Varying a nanobody against a bacterial DUF1905 protein

A site that mixes aromatic rings with charged groups poses two problems for a binder: covering the rings closely enough to displace water, and leaving each charge either solvated or paired. The target here, a bacterial DUF1905 domain-containing protein, presented such a surface. All structures and binding effects described below were computed, not measured.

Target sequence: MDPDQEYSFKAELWRSGAAQASWYFLTVPLEISQQIRFMAGKTRGFGSIRVRATVRKSRWNTSLFPDKASGCYFLPVKADVRRAQAIREGDSVSVDLKIG

Starting nanobody: EVQLVESGGGLVQPGGSLTLSCAASGFTVSRYLMAWYRQAPGKKRELVAGINVLDTITYMDSVKGRFTISRDNAKNSVYLQMNSLRAEDTAVYYCAAQNILNADGIDYWGQGTLVTVSS

Computed backbone of the complex, before any changes:
């Protein structure tokens, strides 16, 4: 079992795309994103990184999604989590990530 | 039932062009990471081009400038326009889909369509 990689940060929830097809994301700060990318090494396909995310009282498994333009990872925040934690577009939230 | 159905493969001379199509059913292509992979005889399957849920496109270096991936959300389809084809592009081409909420990689593969570039 690999050593745990854990990170904490605050980020603002933002929405992509049209309302019906949109995704909601939190941007992982650049410095943390660079650390995660360095530790991940080569990745297959789109370069996604498996994580367990914690926001307020919600904890769920998902993937970090790399964005070439910014060099950052984006964390998708599914509707169940947004409803349970009452977070909306524009809200700043604290995030804990555990890699793996 | 999820299906990815590739079409458009065939035999073409070097320098020629082909358009591959991938028609998806059972899910919405705009909500998935969509990609074309290829596998040549004796080689590992490799990513050729991908388009993500933010419309960001990725190409392998050897196809940049020659291949174009696109997505038509109304037809629930993804395309690969292949121009200036070379013998090394000969492979079975696969459409693939990955849900960005799924940590485990590619969720669905098509059956593949053969592209042969030969004089």
């Amino acid at each position: 079992m690999d050593p745990d990689q854990e990170y904490s940060f605050k980020a603002e929830l933002w929405r992509s795309g049209a309302a019906q097809a949109s995704w909601y994301f939190l941007t992982v700060p650049l410095e943390i994103s660079q650390q995660i990318r360095f530790m991940a090494g080569k990745t297959r396909g789109f370069g996604s990184i498996r994580v367990r995310a914690t926001v307020r009282k919600s904890r769920w498994n998902t993937s970090l999604f790399p964005d070439k333009a910014s060099g950052c990872y984006f964390l998708p925040v599914k509707a169940d989590v947004r409803r349970a934690q009452a977070i909306r577009e524009g809200d700043s939230v604290s995030v804990d990530l555990k890699i793996g | 039932e999820v299906q990815l159905v590739e079409s458009g493969g065939g035999l073409v001379q070097p320098g020629g062009s082909l358009t591959l199509s991938c028609a998806a059913s059972g899910f919405t292509v705009s909500r998935y990471l969509m990609a074309w992979y290829r596998q040549a005889p004796g080689k590992k399957r490799e990513l050729v081009a991908g388009i993500n849920v933010l419309d960001t496109i990725t190409y392998m270096d050897s196809v940049k400038g020659r291949f174009t991936i696109s997505r038509d959300n109304a037809k629930n389809s993804v395309y690969l326009q292949m121009n200036s084809l070379r013998a090394e592009d000969t492979a079975v081409y696969y459409c693939a889909a990955q849900n960005i909420l799924n940590a485990d990689g590619i969720d669905y593969w098509g059956q593949g369509t053969l592209v042969t570039v030969s004089s």

Residues are numbered sequentially along each chain, without an antibody numbering scheme. Each round made one substitution in the parent sequence, the best design so far, and was judged against it.

Round 1 made A103Y in CDR3, where the alanine rested against target Arg50. The result was a predicted loss, and no reliable bound arrangement emerged. A tyrosine ring was probably too large for the space beside the arginine.

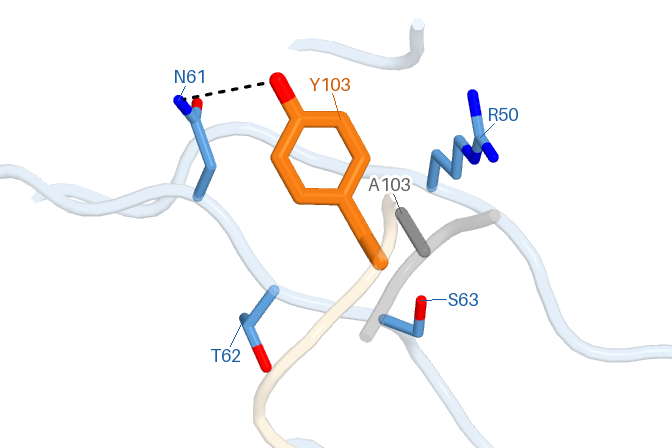
A103Y beside target Arg50, Asn61, Thr62 and Ser63, with the old side chain gray, the new one orange and target residues blue. Only one of the repeated predictions is pictured each time, with dashes for its possible hydrogen bonds; the text counts only contacts that most of the models share.

Round 2 tried N52F in CDR2, replacing an asparagine that lay against target Phe65. This variant was expected to be a much weaker binder and could not be placed with confidence. Pairing aromatic rings requires room, which may have been lacking here.

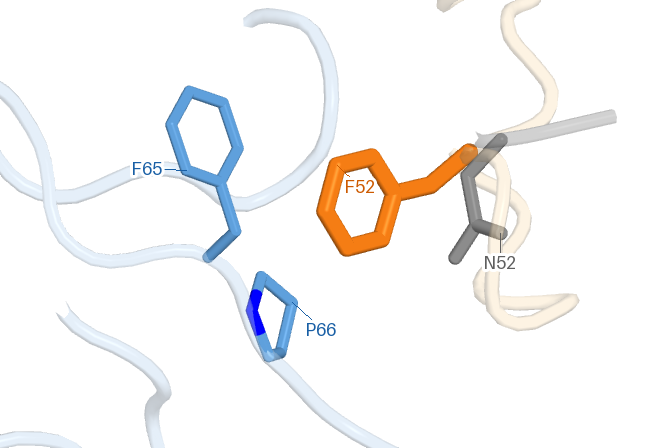
N52F with target Phe65 and Pro66.

In round 3, N52L gave the same neighbour of target Phe65 a hydrophobic side chain nearer its own size. A large predicted loss followed again, with the complex uncertain. Together, the two rounds suggested that this position needed asparagine's compactness, its polarity, or both.

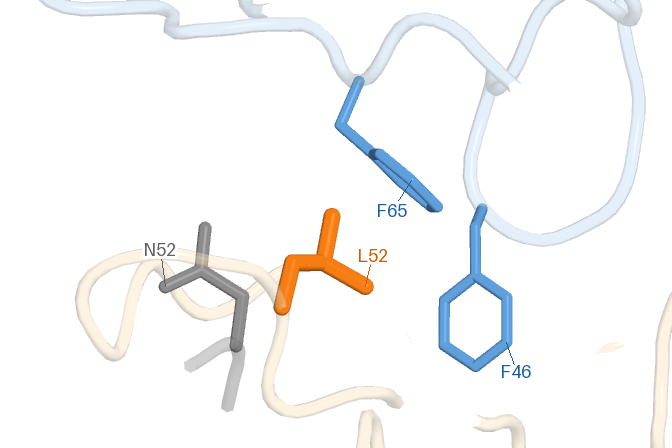
N52L with target Phe46 and Phe65.

Round 4 introduced Q98G in CDR3, removing a side chain that only grazed target Phe46 and Ser48. By the model, the variant was far less likely to bind, and its placement was unclear. The glutamine may have braced the loop, whereas glycine would make it more flexible.

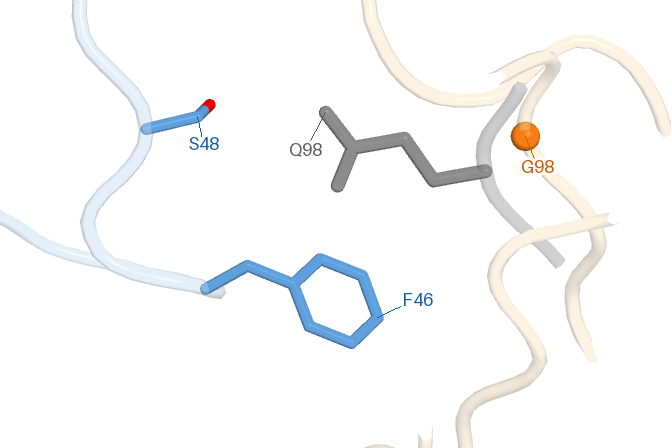
Q98G with target Phe46 and Ser48.

Round 5 shortened a CDR3 residue with no lasting target contact, through I106V. This brought a predicted gain and joined the parent sequence. The valine made no persistent contact either, so the interface offered no explanation.

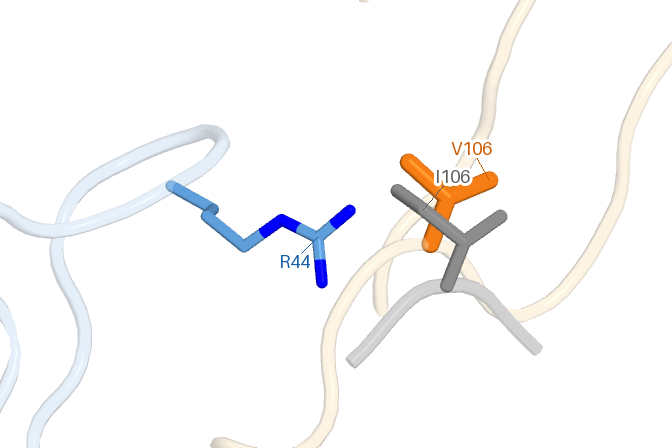
I106V with target Arg44.

Round 6 tested D104Y at the CDR3 aspartate that formed a salt bridge with target Arg50. The predicted loss was large, leaving no dependable picture of the complex. Tyrosine cannot supply the negative charge, and its bulk probably added to the cost.

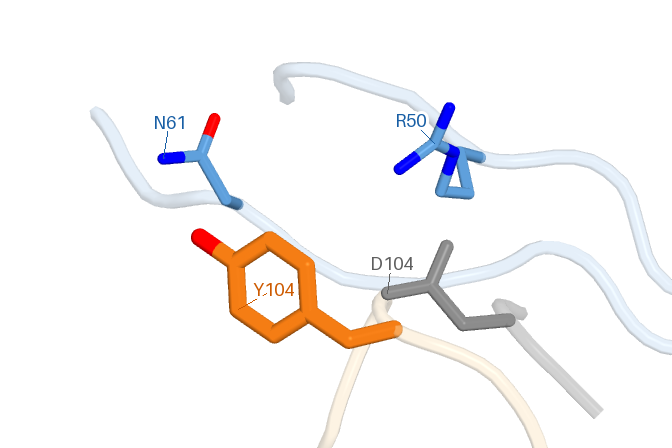
D104Y with target Arg50 and Asn61.

In round 7, N102S altered a CDR3 residue that brushed target Ser63. The variant was expected to be a weaker binder. Although the serine made a backbone hydrogen bond to Ser63, the salt bridge between binder Asp104 and target Arg50 disappeared. The loop apparently traded a valuable interaction for a lesser one.

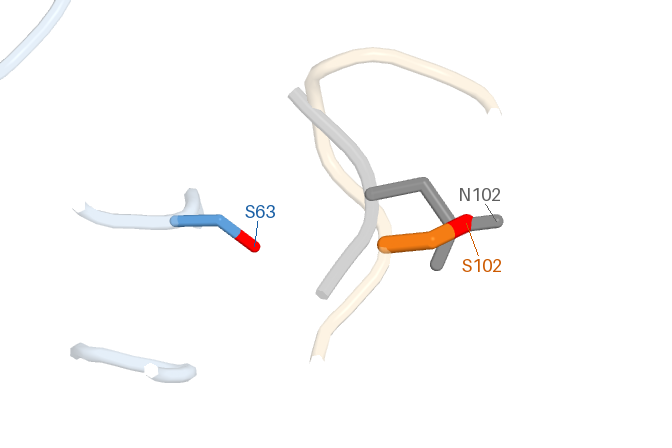
N102S with target Ser63.

Round 8 made D55I in CDR2, where the aspartate had no regular partner on the target. The model rated it far less likely to bind and found no convincing fit. Isoleucine, hydrophobic and branched near the backbone, may have suited this part of the loop poorly.

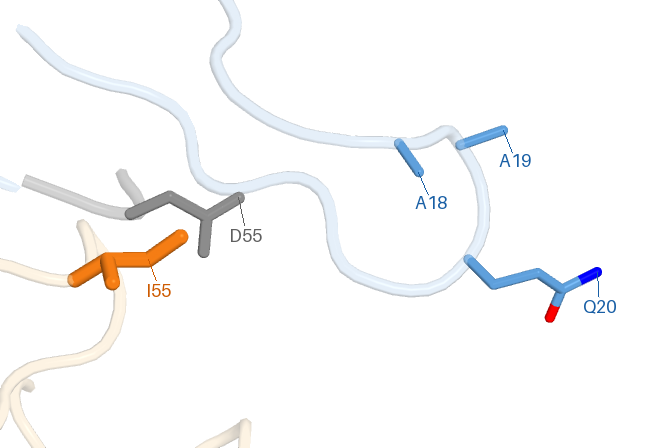
D55I with target Ala18, Ala19 and Gln20.

Round 9 removed that same side chain with D55G. Predicted binding was essentially unchanged, and the parent sequence kept its aspartate. Glycine also held no target contact. The charge thus seemed dispensable, which pointed to isoleucine's shape or hydrophobicity as the earlier problem.

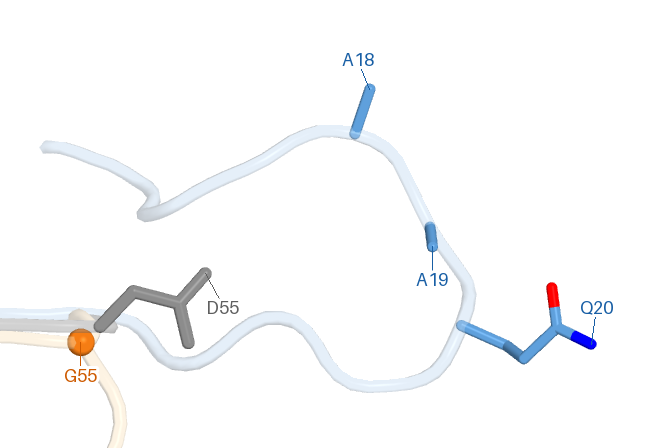
D55G with target Ala18, Ala19 and Gln20.

Round 10 applied G50Y to a CDR2 glycine in marginal contact with target Phe46. A predicted loss resulted. Yet the tyrosine pressed against Phe46 and hydrogen-bonded to its backbone, and binder Tyr37 and Leu47 also reached that residue. Meanwhile, binder Ala103 lost touch with target Arg50. The added bulk may have shifted the nanobody, improving one patch at the expense of the overall fit.

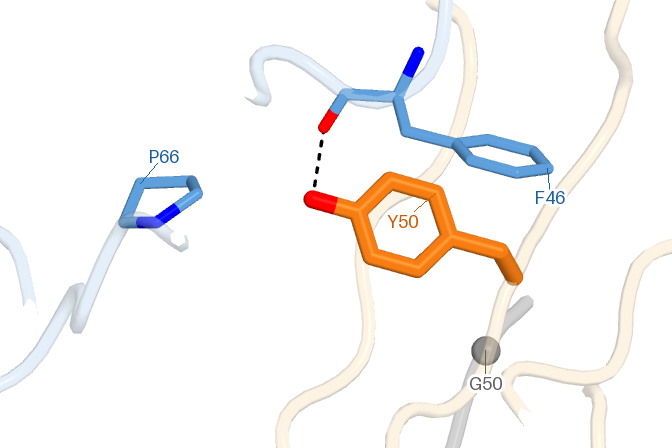
G50Y with target Phe46 and Pro66.

Round 11 brought L33N to CDR1, where leucine sat against target Phe46 and Phe65. The variant was expected to bind about as well as the parent sequence and was not retained. Asparagine kept only the Phe46 contact, suggesting that leucine had drawn little benefit from Phe65.

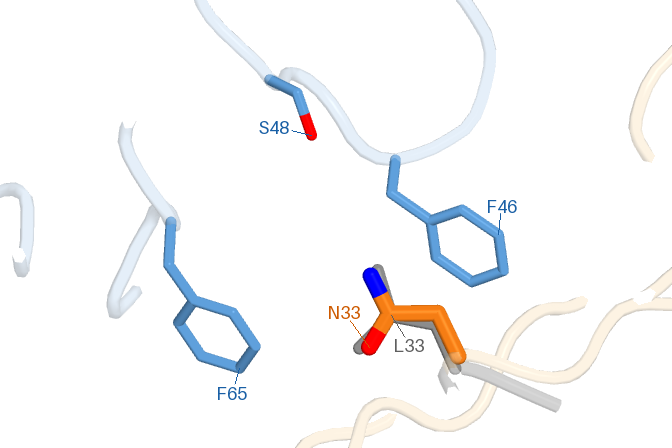
L33N with target Phe46, Ser48 and Phe65.

In round 12, R31M replaced a CDR1 arginine lying against target Trp23. This design was expected to be a stronger binder and became the parent sequence. Methionine touched target Ala21, Ser22 and Trp23 and made a backbone hydrogen bond to Trp23, although binder Leu54 no longer met target Phe25. A flexible, uncharged chain probably settled more closely against this target loop.

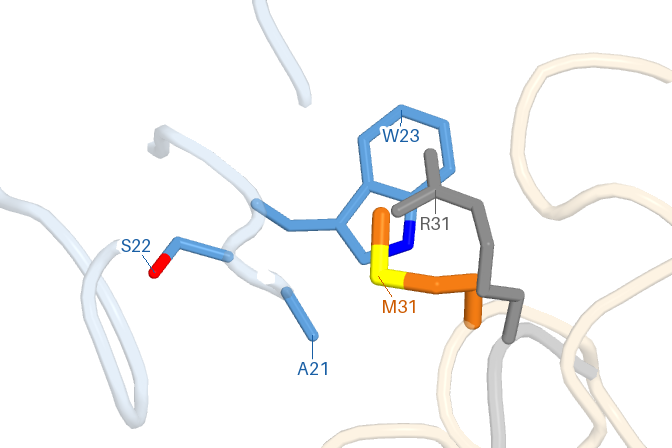
R31M with target Ala21, Ser22 and Trp23.

Round 13 tried L101Y in CDR3, whose leucine then contacted target Trp23, Pro76 and Lys78. By the model, binding became less likely. Tyrosine kept those partners and added target Val77. Binder Leu54 regained target Phe25, while binder Ala103 gained contact with target Asn61 and a backbone hydrogen bond to Arg50. However, binder Met31 lost its hydrogen bond, and binder Asn52 and Val53 both parted from target Phe65. Accommodating the ring seemed to pull the other loops out of position.

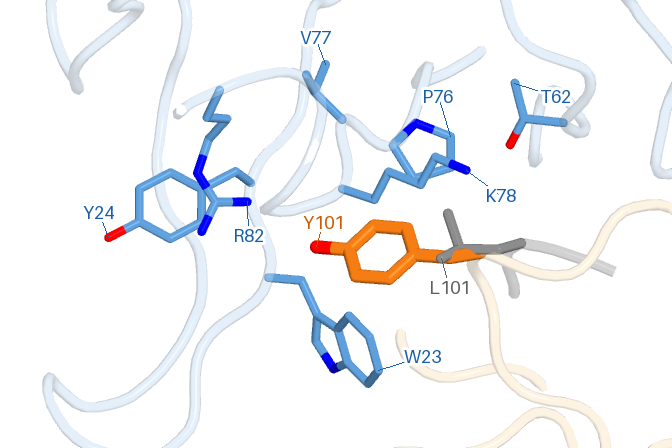
L101Y with target Trp23, Pro76, Val77, Lys78 and nearby residues.

Round 14 made T58L at a CDR2 threonine that skimmed target Gly45 and Lys68. A much weaker binder was expected, and no trustworthy complex was obtained. Such faint contacts did not explain the effect, though threonine may have supported the local strand structure.

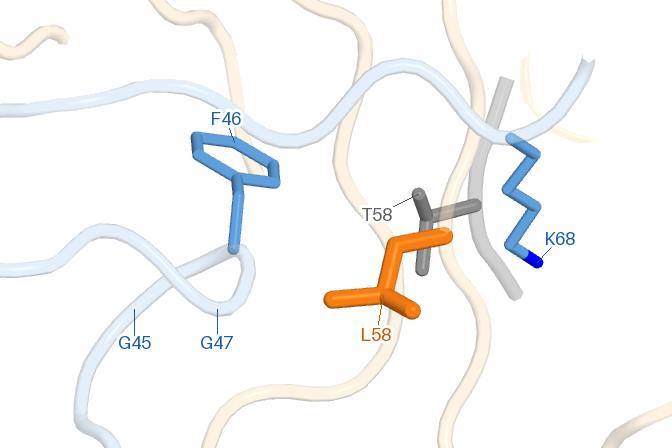
T58L with target Gly45, Phe46, Gly47 and Lys68.

Round 15 introduced M34Y in CDR1, where methionine scarcely reached target Phe46. It gave a large predicted loss, with the binding geometry unresolved. This position usually points into a nanobody's core, so a rigid ring may have disturbed the fold beneath the loop.

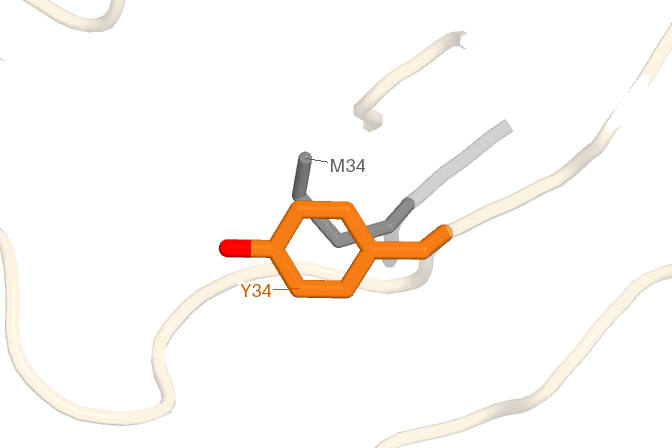
M34Y, with no target residue close enough to be drawn.

Round 16 returned to the CDR1 leucine against target Phe46 and Phe65, with L33F. The outcome was a predicted gain, and the substitution was kept. Phenylalanine touched both rings, while binder Asn52 switched from target Phe65 to Phe46. Since asparagine had matched leucine here, the benefit probably came from a broad aromatic face filling space that neither smaller residue used well.

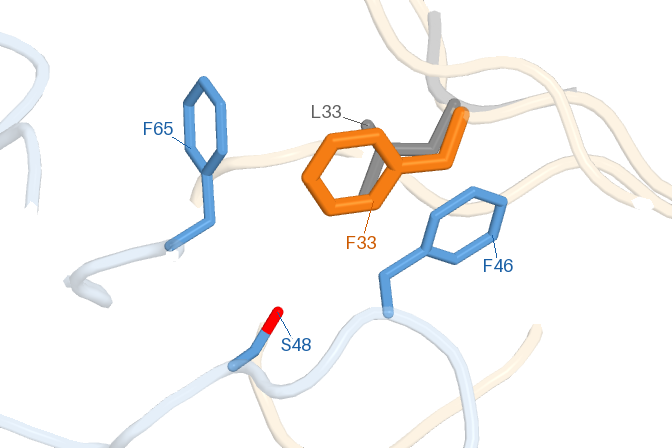
L33F with target Phe46, Ser48 and Phe65.

The best design overall combined I106V, R31M and L33F. It was expected to be a much stronger binder than the starting nanobody, though its interface was modelled with only moderate confidence.

Final sequence: EVQLVESGGGLVQPGGSLTLSCAASGFTVSMYFMAWYRQAPGKKRELVAGINVLDTITYMDSVKGRFTISRDNAKNSVYLQMNSLRAEDTAVYYCAAQNILNADGVDYWGQGTLVTVSS

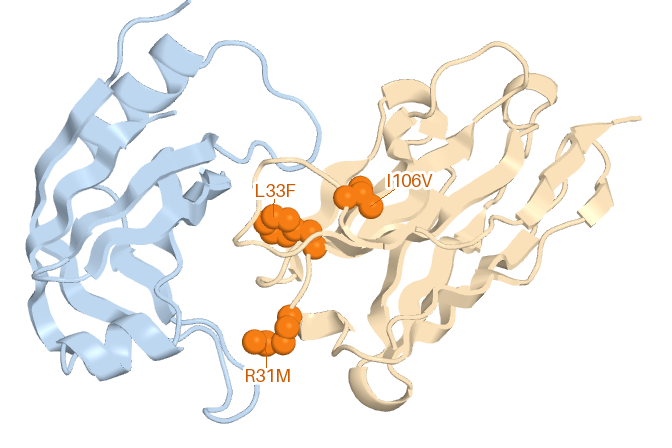
The final complex, with the target pale blue, the binder pale orange and the side chains changed by R31M, L33F and I106V as orange spheres.

For this target, the predictions favored closely fitted hydrophobic cover over the aromatic surface: phenylalanine at binder position 33 against target Phe46 and Phe65, and methionine at binder position 31 along target Trp23. Binder Val53 and Leu54 added cover over target Phe65, as did binder Ile100 and Leu101 over target Trp23 and Pro76, though of these only Leu101 was varied. The predictions also favored a negative charge at binder position 104 facing target Arg50, with small Ala103 and polar Asn102 beside it in the loop, and valine over isoleucine at binder position 106.

They argued against larger hydrophobic residues at binder Asn52 and against tyrosine at binder positions 34, 50, 101, 103 and 104, even where it added contacts. They also favored keeping binder Gln98 and Thr58 and avoiding isoleucine at position 55, all places that hardly touched the target but may have shaped the loops that did.